Engineer: A proline on a helix, beside an exposed strand, marks this site on our target, a DUF6100 family protein from Blautia.

The target sequence is MICFYCCCIQGLQLKKDEILRVSAPVLIPHRKDCYTDYLYKPLHTAFRNWCMQRAEEKLEIPTYTNCTICFVHVYDETLPLARVRDHDNYEEKHVQDIITNFFLQSDSGLYTNTCHVTRMGEEDRTLLYVMDSSKFPAWISDFGKETGIEKNHE

The starting minibinder is SAELEIDDDGNATSTDTARIADDEDGGYVELRMRTVYYLDGNQVHSRVTIDLTYRDAKGKSLTDEQAEQLAELVSALLDRNNELAKAFKAANNS

Analyst: All structures and binding outcomes here are computed predictions, not measurements. The binder's fourth strand runs along the target strand around Thr114, while its helix covers that proline, target Pro137.

Engineer: Is the binder better or worse with glutamine in place of both Arg47 and Asp56?

Analyst: Neither; predicted binding is about the same. Strand residue 47 gives up its salt bridge to target Glu92, which suggests the bridge is dispensable. The starting design remains the template, our best so far.

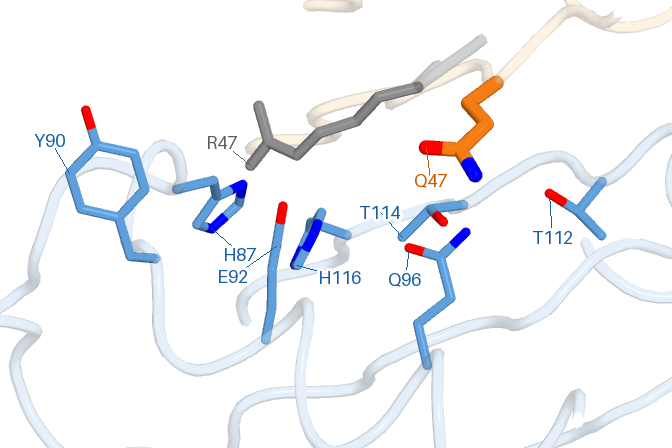
Glutamine in place of Arg47 near target Glu92 and Gln96, with the old side chain gray, the new orange and target residues blue. Here and below, any dashes link polar atoms that lie close in one sampled model; some don't hold up in repeat predictions, and the text doesn't count them.

Engineer: Would glycine in place of Ala57, valine in place of Ala67, asparagine in place of Ala85 and phenylalanine in place of Lys89 loosen the hold?

Analyst: Yes, the predicted hold loosens greatly, and no reliable complex emerges. Helix residue Ala67 sits against target Ser141 and Lys145, where branched valine may not fit, but no substitution is isolated.

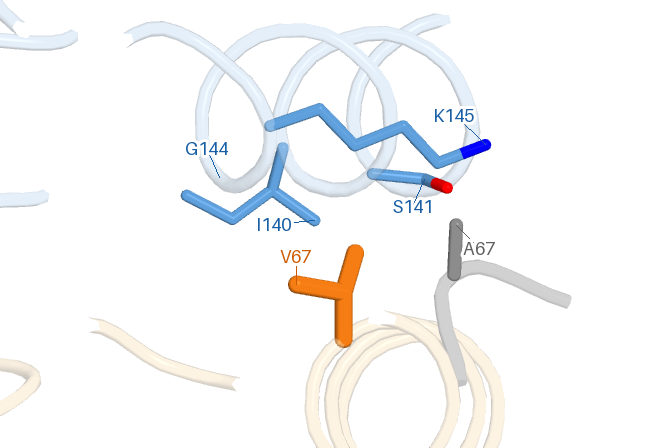
Valine in place of Ala67, near target Ser141 and Lys145.

Engineer: Do leucine in place of Ile50 and lysine in place of Ala67 make a weaker binder?

Analyst: Yes, far weaker in the prediction, with no dependable placement. Strand residue Ile50 rests on target Cys115 and Phe136. Different branching could spoil that fit, or a larger residue 67 could again crowd the target helix.

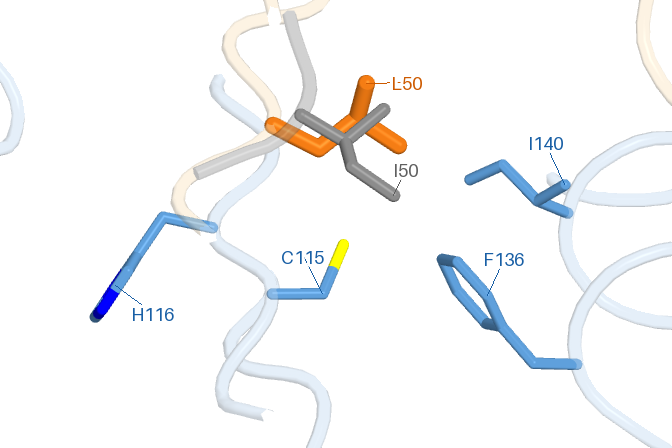
Leucine in place of Ile50, near target Cys115 and Phe136.

Engineer: Would alanine in place of Ser46 and proline in place of Ala57 improve our hit?

Analyst: No, the predicted change is lateral. Strand residue 46 only brushes the target loop around Thr112 either way, and loop residue 57 has little contact to lose. The template stays.

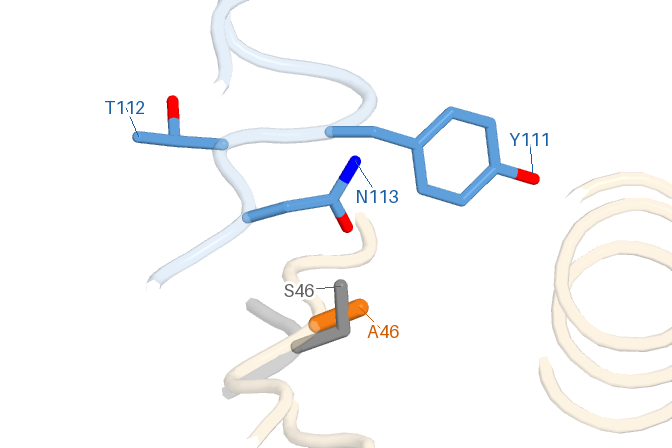
Alanine in place of Ser46, near target Tyr111, Thr112 and Asn113.

Engineer: How would binding shift with arginine in place of Leu52 and leucine in place of Val74?

Analyst: It is predicted to weaken sharply, leaving the pose uncertain. Leu52 meets target Ile140 and Ile149, and Val74 meets target Phe136 and Pro137. Charge or extra bulk may disrupt this hydrophobic packing.

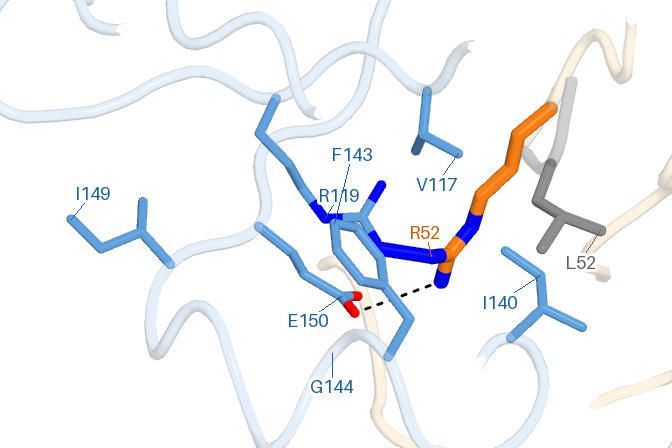
Arginine in place of Leu52, near target Val117, Ile140 and Ile149.

Engineer: Is a variant with arginine in place of both Val48 and Ala71 a better or worse one to order?

Analyst: Better; predicted binding improves, making this the template. Arg48 adds hydrogen bonds to target Asn113 and the Thr112 backbone, and binder Leu52 now pairs with target His116. Arg71 reaches target Ser141 as well as Pro137. Fuller strand pairing and longer reach may both contribute.

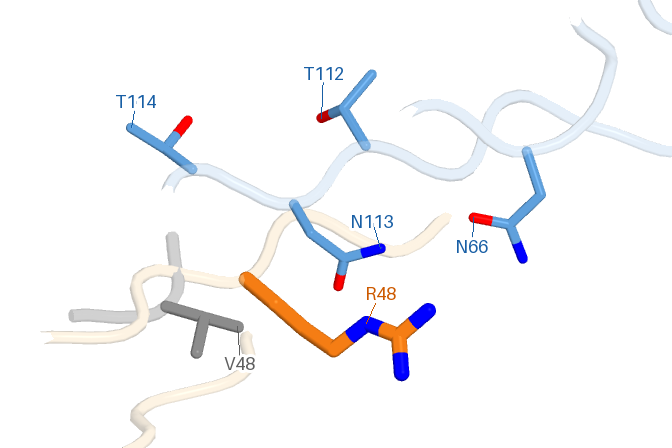
Arginine in place of Val48, near target Thr112, Asn113 and Thr114.

Engineer: Would threonine in place of Leu52 and glutamate in place of Tyr54 loosen the hold?

Analyst: Yes, the modelled hold loosens. The binder shifts, residue 52 leaves target His116, Val117 and Ile140, and Glu54 finds no lasting partner. This end of the strand seems to need hydrophobic side chains.

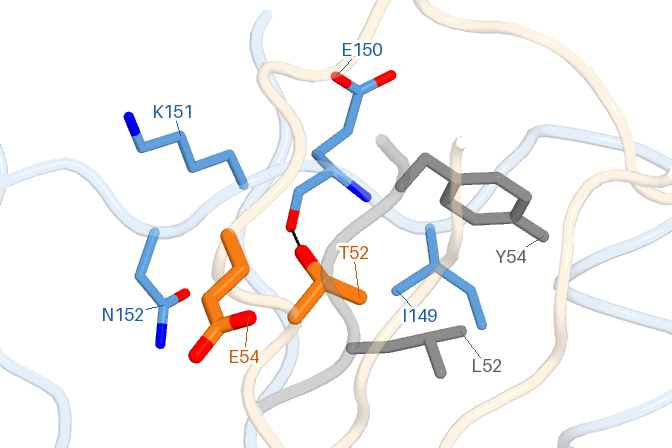
Threonine in place of Leu52 and glutamate in place of Tyr54 near target Ile149 and Glu150, with the old binder overlaid on the new pose.

Engineer: Is binding weaker with threonine in place of Ile50, methionine in place of Lys58, leucine in place of Ser61 and tryptophan in place of Arg71?

Analyst: Yes, much weaker as computed, with no trustworthy pose. Polar threonine may suit target Cys115 poorly, or tryptophan may crowd target Pro137; this round cannot separate the substitutions.

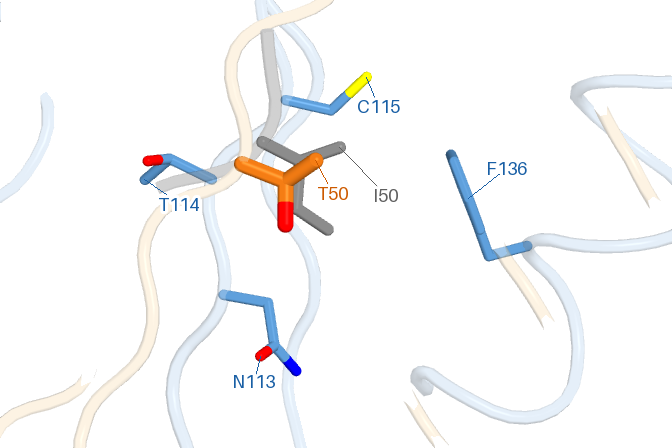
Threonine in place of Ile50, near target Cys115 and Phe136.

Engineer: Would isoleucine in place of Val44 and arginine in place of Asp64 improve on the template?

Analyst: No, that is a predicted setback. Strand residue 44 stays peripheral, whereas helix residue 64 loses its salt bridge to target Lys145. Reversing that charge is the likelier cause.

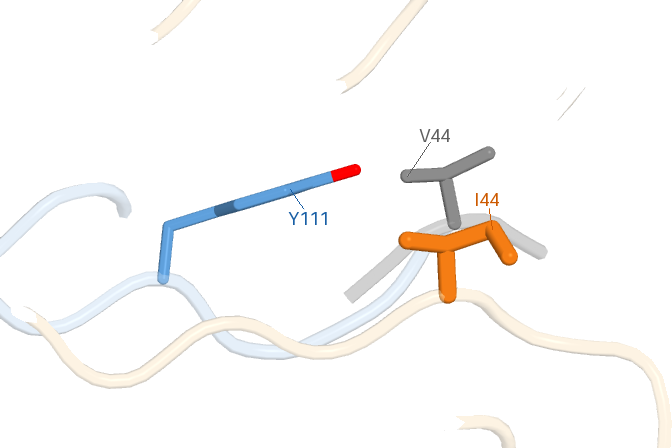
Isoleucine in place of Val44, near target Tyr111.

Engineer: How does binding respond to glutamate in place of Thr49, phenylalanine in place of Leu62, glutamine in place of Arg71 and tyrosine in place of Leu78?

Analyst: It is expected to weaken. Glu49 brings negative charge near target Glu92, and residue 71 trades target Ser141 for Ala138. Repulsion may outweigh Tyr78's broader packing and new hydrogen bond to target Thr68.

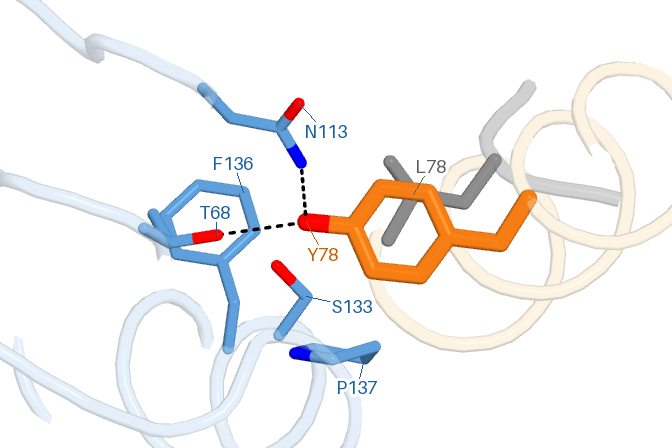
Tyrosine in place of Leu78, near target Thr68, Phe136 and Pro137.

Engineer: Is binding better or worse with phenylalanine in place of Tyr54 and leucine in place of Asp56?

Analyst: Better; computed binding improves, and both enter the template. Tyr54 only skims the surface, but Phe54 settles against target Phe143, Gly144 and Ile149, plausibly because it has no hydroxyl to bury. Leu56 merely grazes target Lys151, though its share is unknown.

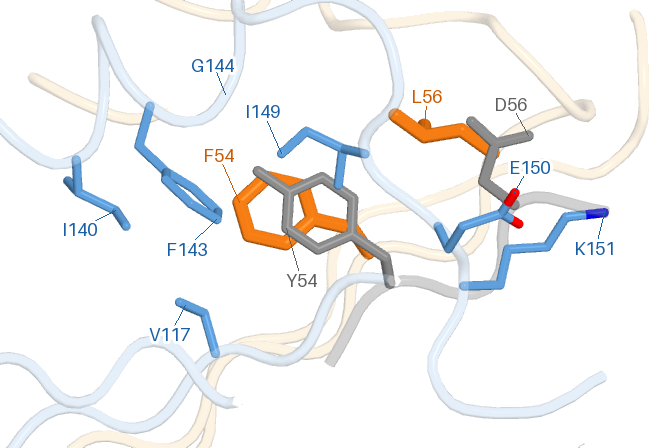
Phenylalanine in place of Tyr54 and leucine in place of Asp56, near target Phe143, Ile149 and Lys151.

Engineer: Would phenylalanine in place of Lys58, tryptophan in place of Leu62, glutamate in place of Leu70 and arginine in place of Leu78 loosen the hold?

Analyst: Yes, the predicted hold loosens drastically, and placement becomes unreliable. Leu70 and Leu78 cover target Ile140 and Pro137, nonpolar surfaces that probably disfavor charges. Tryptophan might also crowd target Gly144.

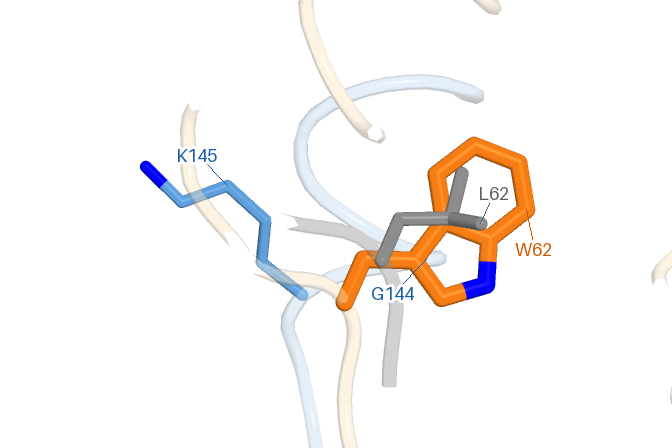
Tryptophan in place of Leu62, near target Gly144 and Lys145.

Engineer: Do arginine in place of His45 and histidine in place of Asp51 make it weaker?

Analyst: Not weaker, just equivalent in the prediction, so the template stands. Binder Leu52 and Phe54 gain backbone bonds to target Thr118, while Ser46 loses its pairing with target Leu110 and Thr112. Changes at the strand's opposite ends may cancel.

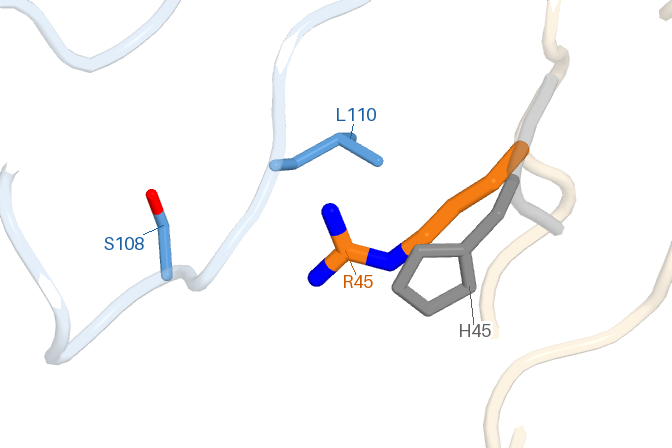
Arginine in place of His45 near target Ser108 and Leu110, with the old binder overlaid on the new pose.

Engineer: Would proline in place of Val44 and alanine in place of Ser61 improve our hit?

Analyst: No, it is a computed setback. Residue 61 loses its hydrogen bond to the backbone of target Lys145, as does binder His45 with target Leu110. Proline may distort the neighboring stretch of strand.

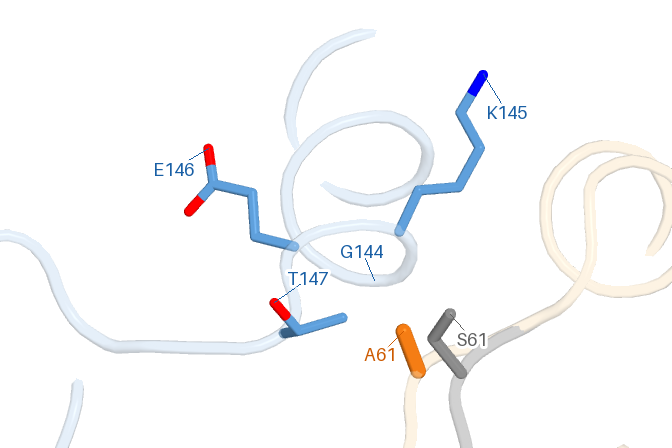
Alanine in place of Ser61, near target Lys145 and Thr147.

Engineer: How would binding shift with isoleucine in place of Phe54 and alanine in place of Leu62?

Analyst: It is predicted to weaken greatly. Ile54 meets target Val117 but loses the ring's contacts with target Phe143, Gly144 and Ile149. Ala62 keeps its backbone bond to target Gly144, so the missing ring looks more responsible, although shrinking Leu62 could matter too.

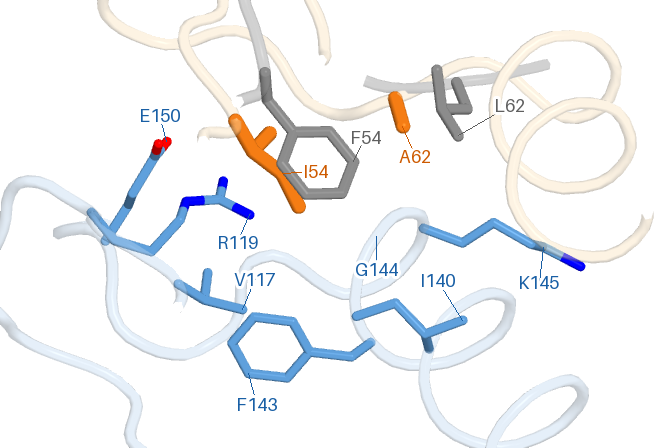
Isoleucine in place of Phe54 and alanine in place of Leu62, near target Val117, Phe143 and Gly144.

Engineer: Is binding better or worse with arginine in place of His45, leucine in place of Ser46, glycine in place of Ser61 and methionine in place of Leu78?

Analyst: Better; modelled binding improves, and all four join the template. The binder shifts, Arg48 loses its pairing with target Thr112, Leu52 pairs with target Thr118, and Phe54 gains target Val117. Met78 still covers target Pro137. Leu46 and Gly61 make only light contact, so the gain may come from the repositioning.

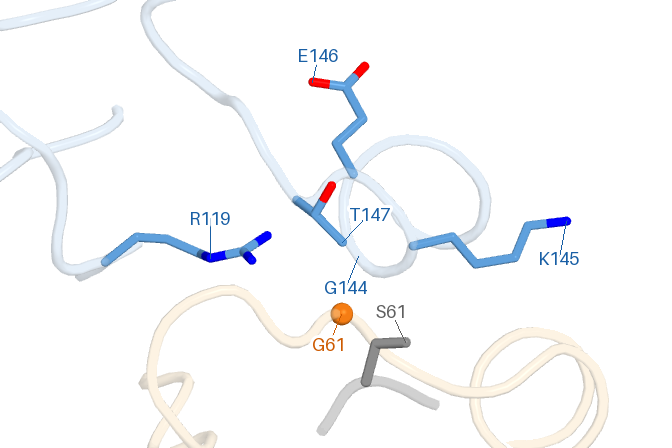
Glycine in place of Ser61, near target Arg119, Lys145 and Thr147.

Engineer: Would proline in place of Asp23, histidine in place of both Arg47 and Arg48, and alanine in place of Thr53 loosen the hold?

Analyst: Yes, the predicted hold loosens severely. Residue 48 loses a hydrogen bond to target Asn113, and binder Met78 leaves target Pro137. Yet His47 gains bonds to target Thr112 and Thr114, so the contacts only partly explain the drop.

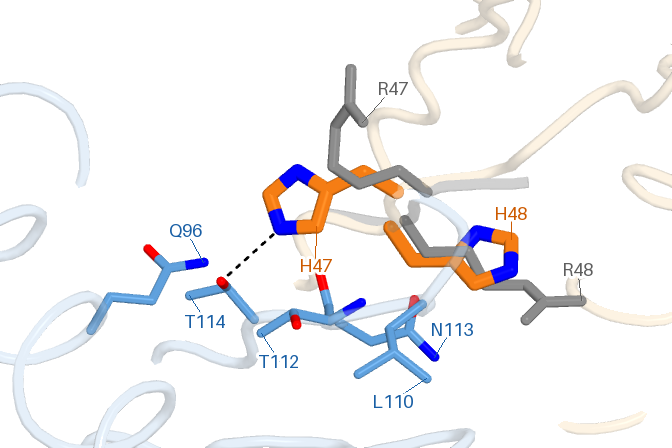
Histidine in place of both Arg47 and Arg48, near target Thr112, Asn113 and Thr114.

Engineer: Which design comes out best?

Analyst: The one carrying Arg45, Leu46, Arg48, Phe54, Leu56, Gly61, Arg71 and Met78. It is predicted to bind far better than the start, with a confidently modelled interface.

Its sequence is SAELEIDDDGNATSTDTARIADDEDGGYVELRMRTVYYLDGNQVRLRRTIDLTFRLAKGKGLTDEQAEQLRELVSALMDRNNELAKAFKAANNS

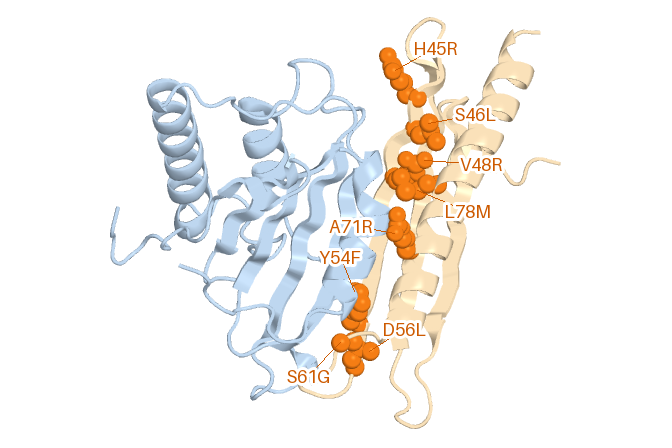
The final complex, with the target pale blue, the binder pale orange and side chains that differ from the start as orange spheres.

Engineer: What does this target want from a binder?

Analyst: The predictions favor a strand whose residues 48, 50, 52 and 54 pair with the target backbone from Thr114 to Thr118. They favor arginine at 48 beside target Asn113, aliphatic side chains at 50 and 52, and phenylalanine at 54 against target Val117, Ile140 and Gly144.

Along the target helix, they favor binder Leu62 bonded through its backbone to target Gly144, an acid at 64 facing target Lys145, and a small residue at 67. Nonpolar binder residues 70, 74 and 78, together with Arg71, cover target Phe136, Pro137 and Ile140.

They disfavor polar or charged replacements at those hydrophobic positions, bulk at 67, proline in the strand and an acid near target Glu92. Because every round combines substitutions, each of these preferences is an inference.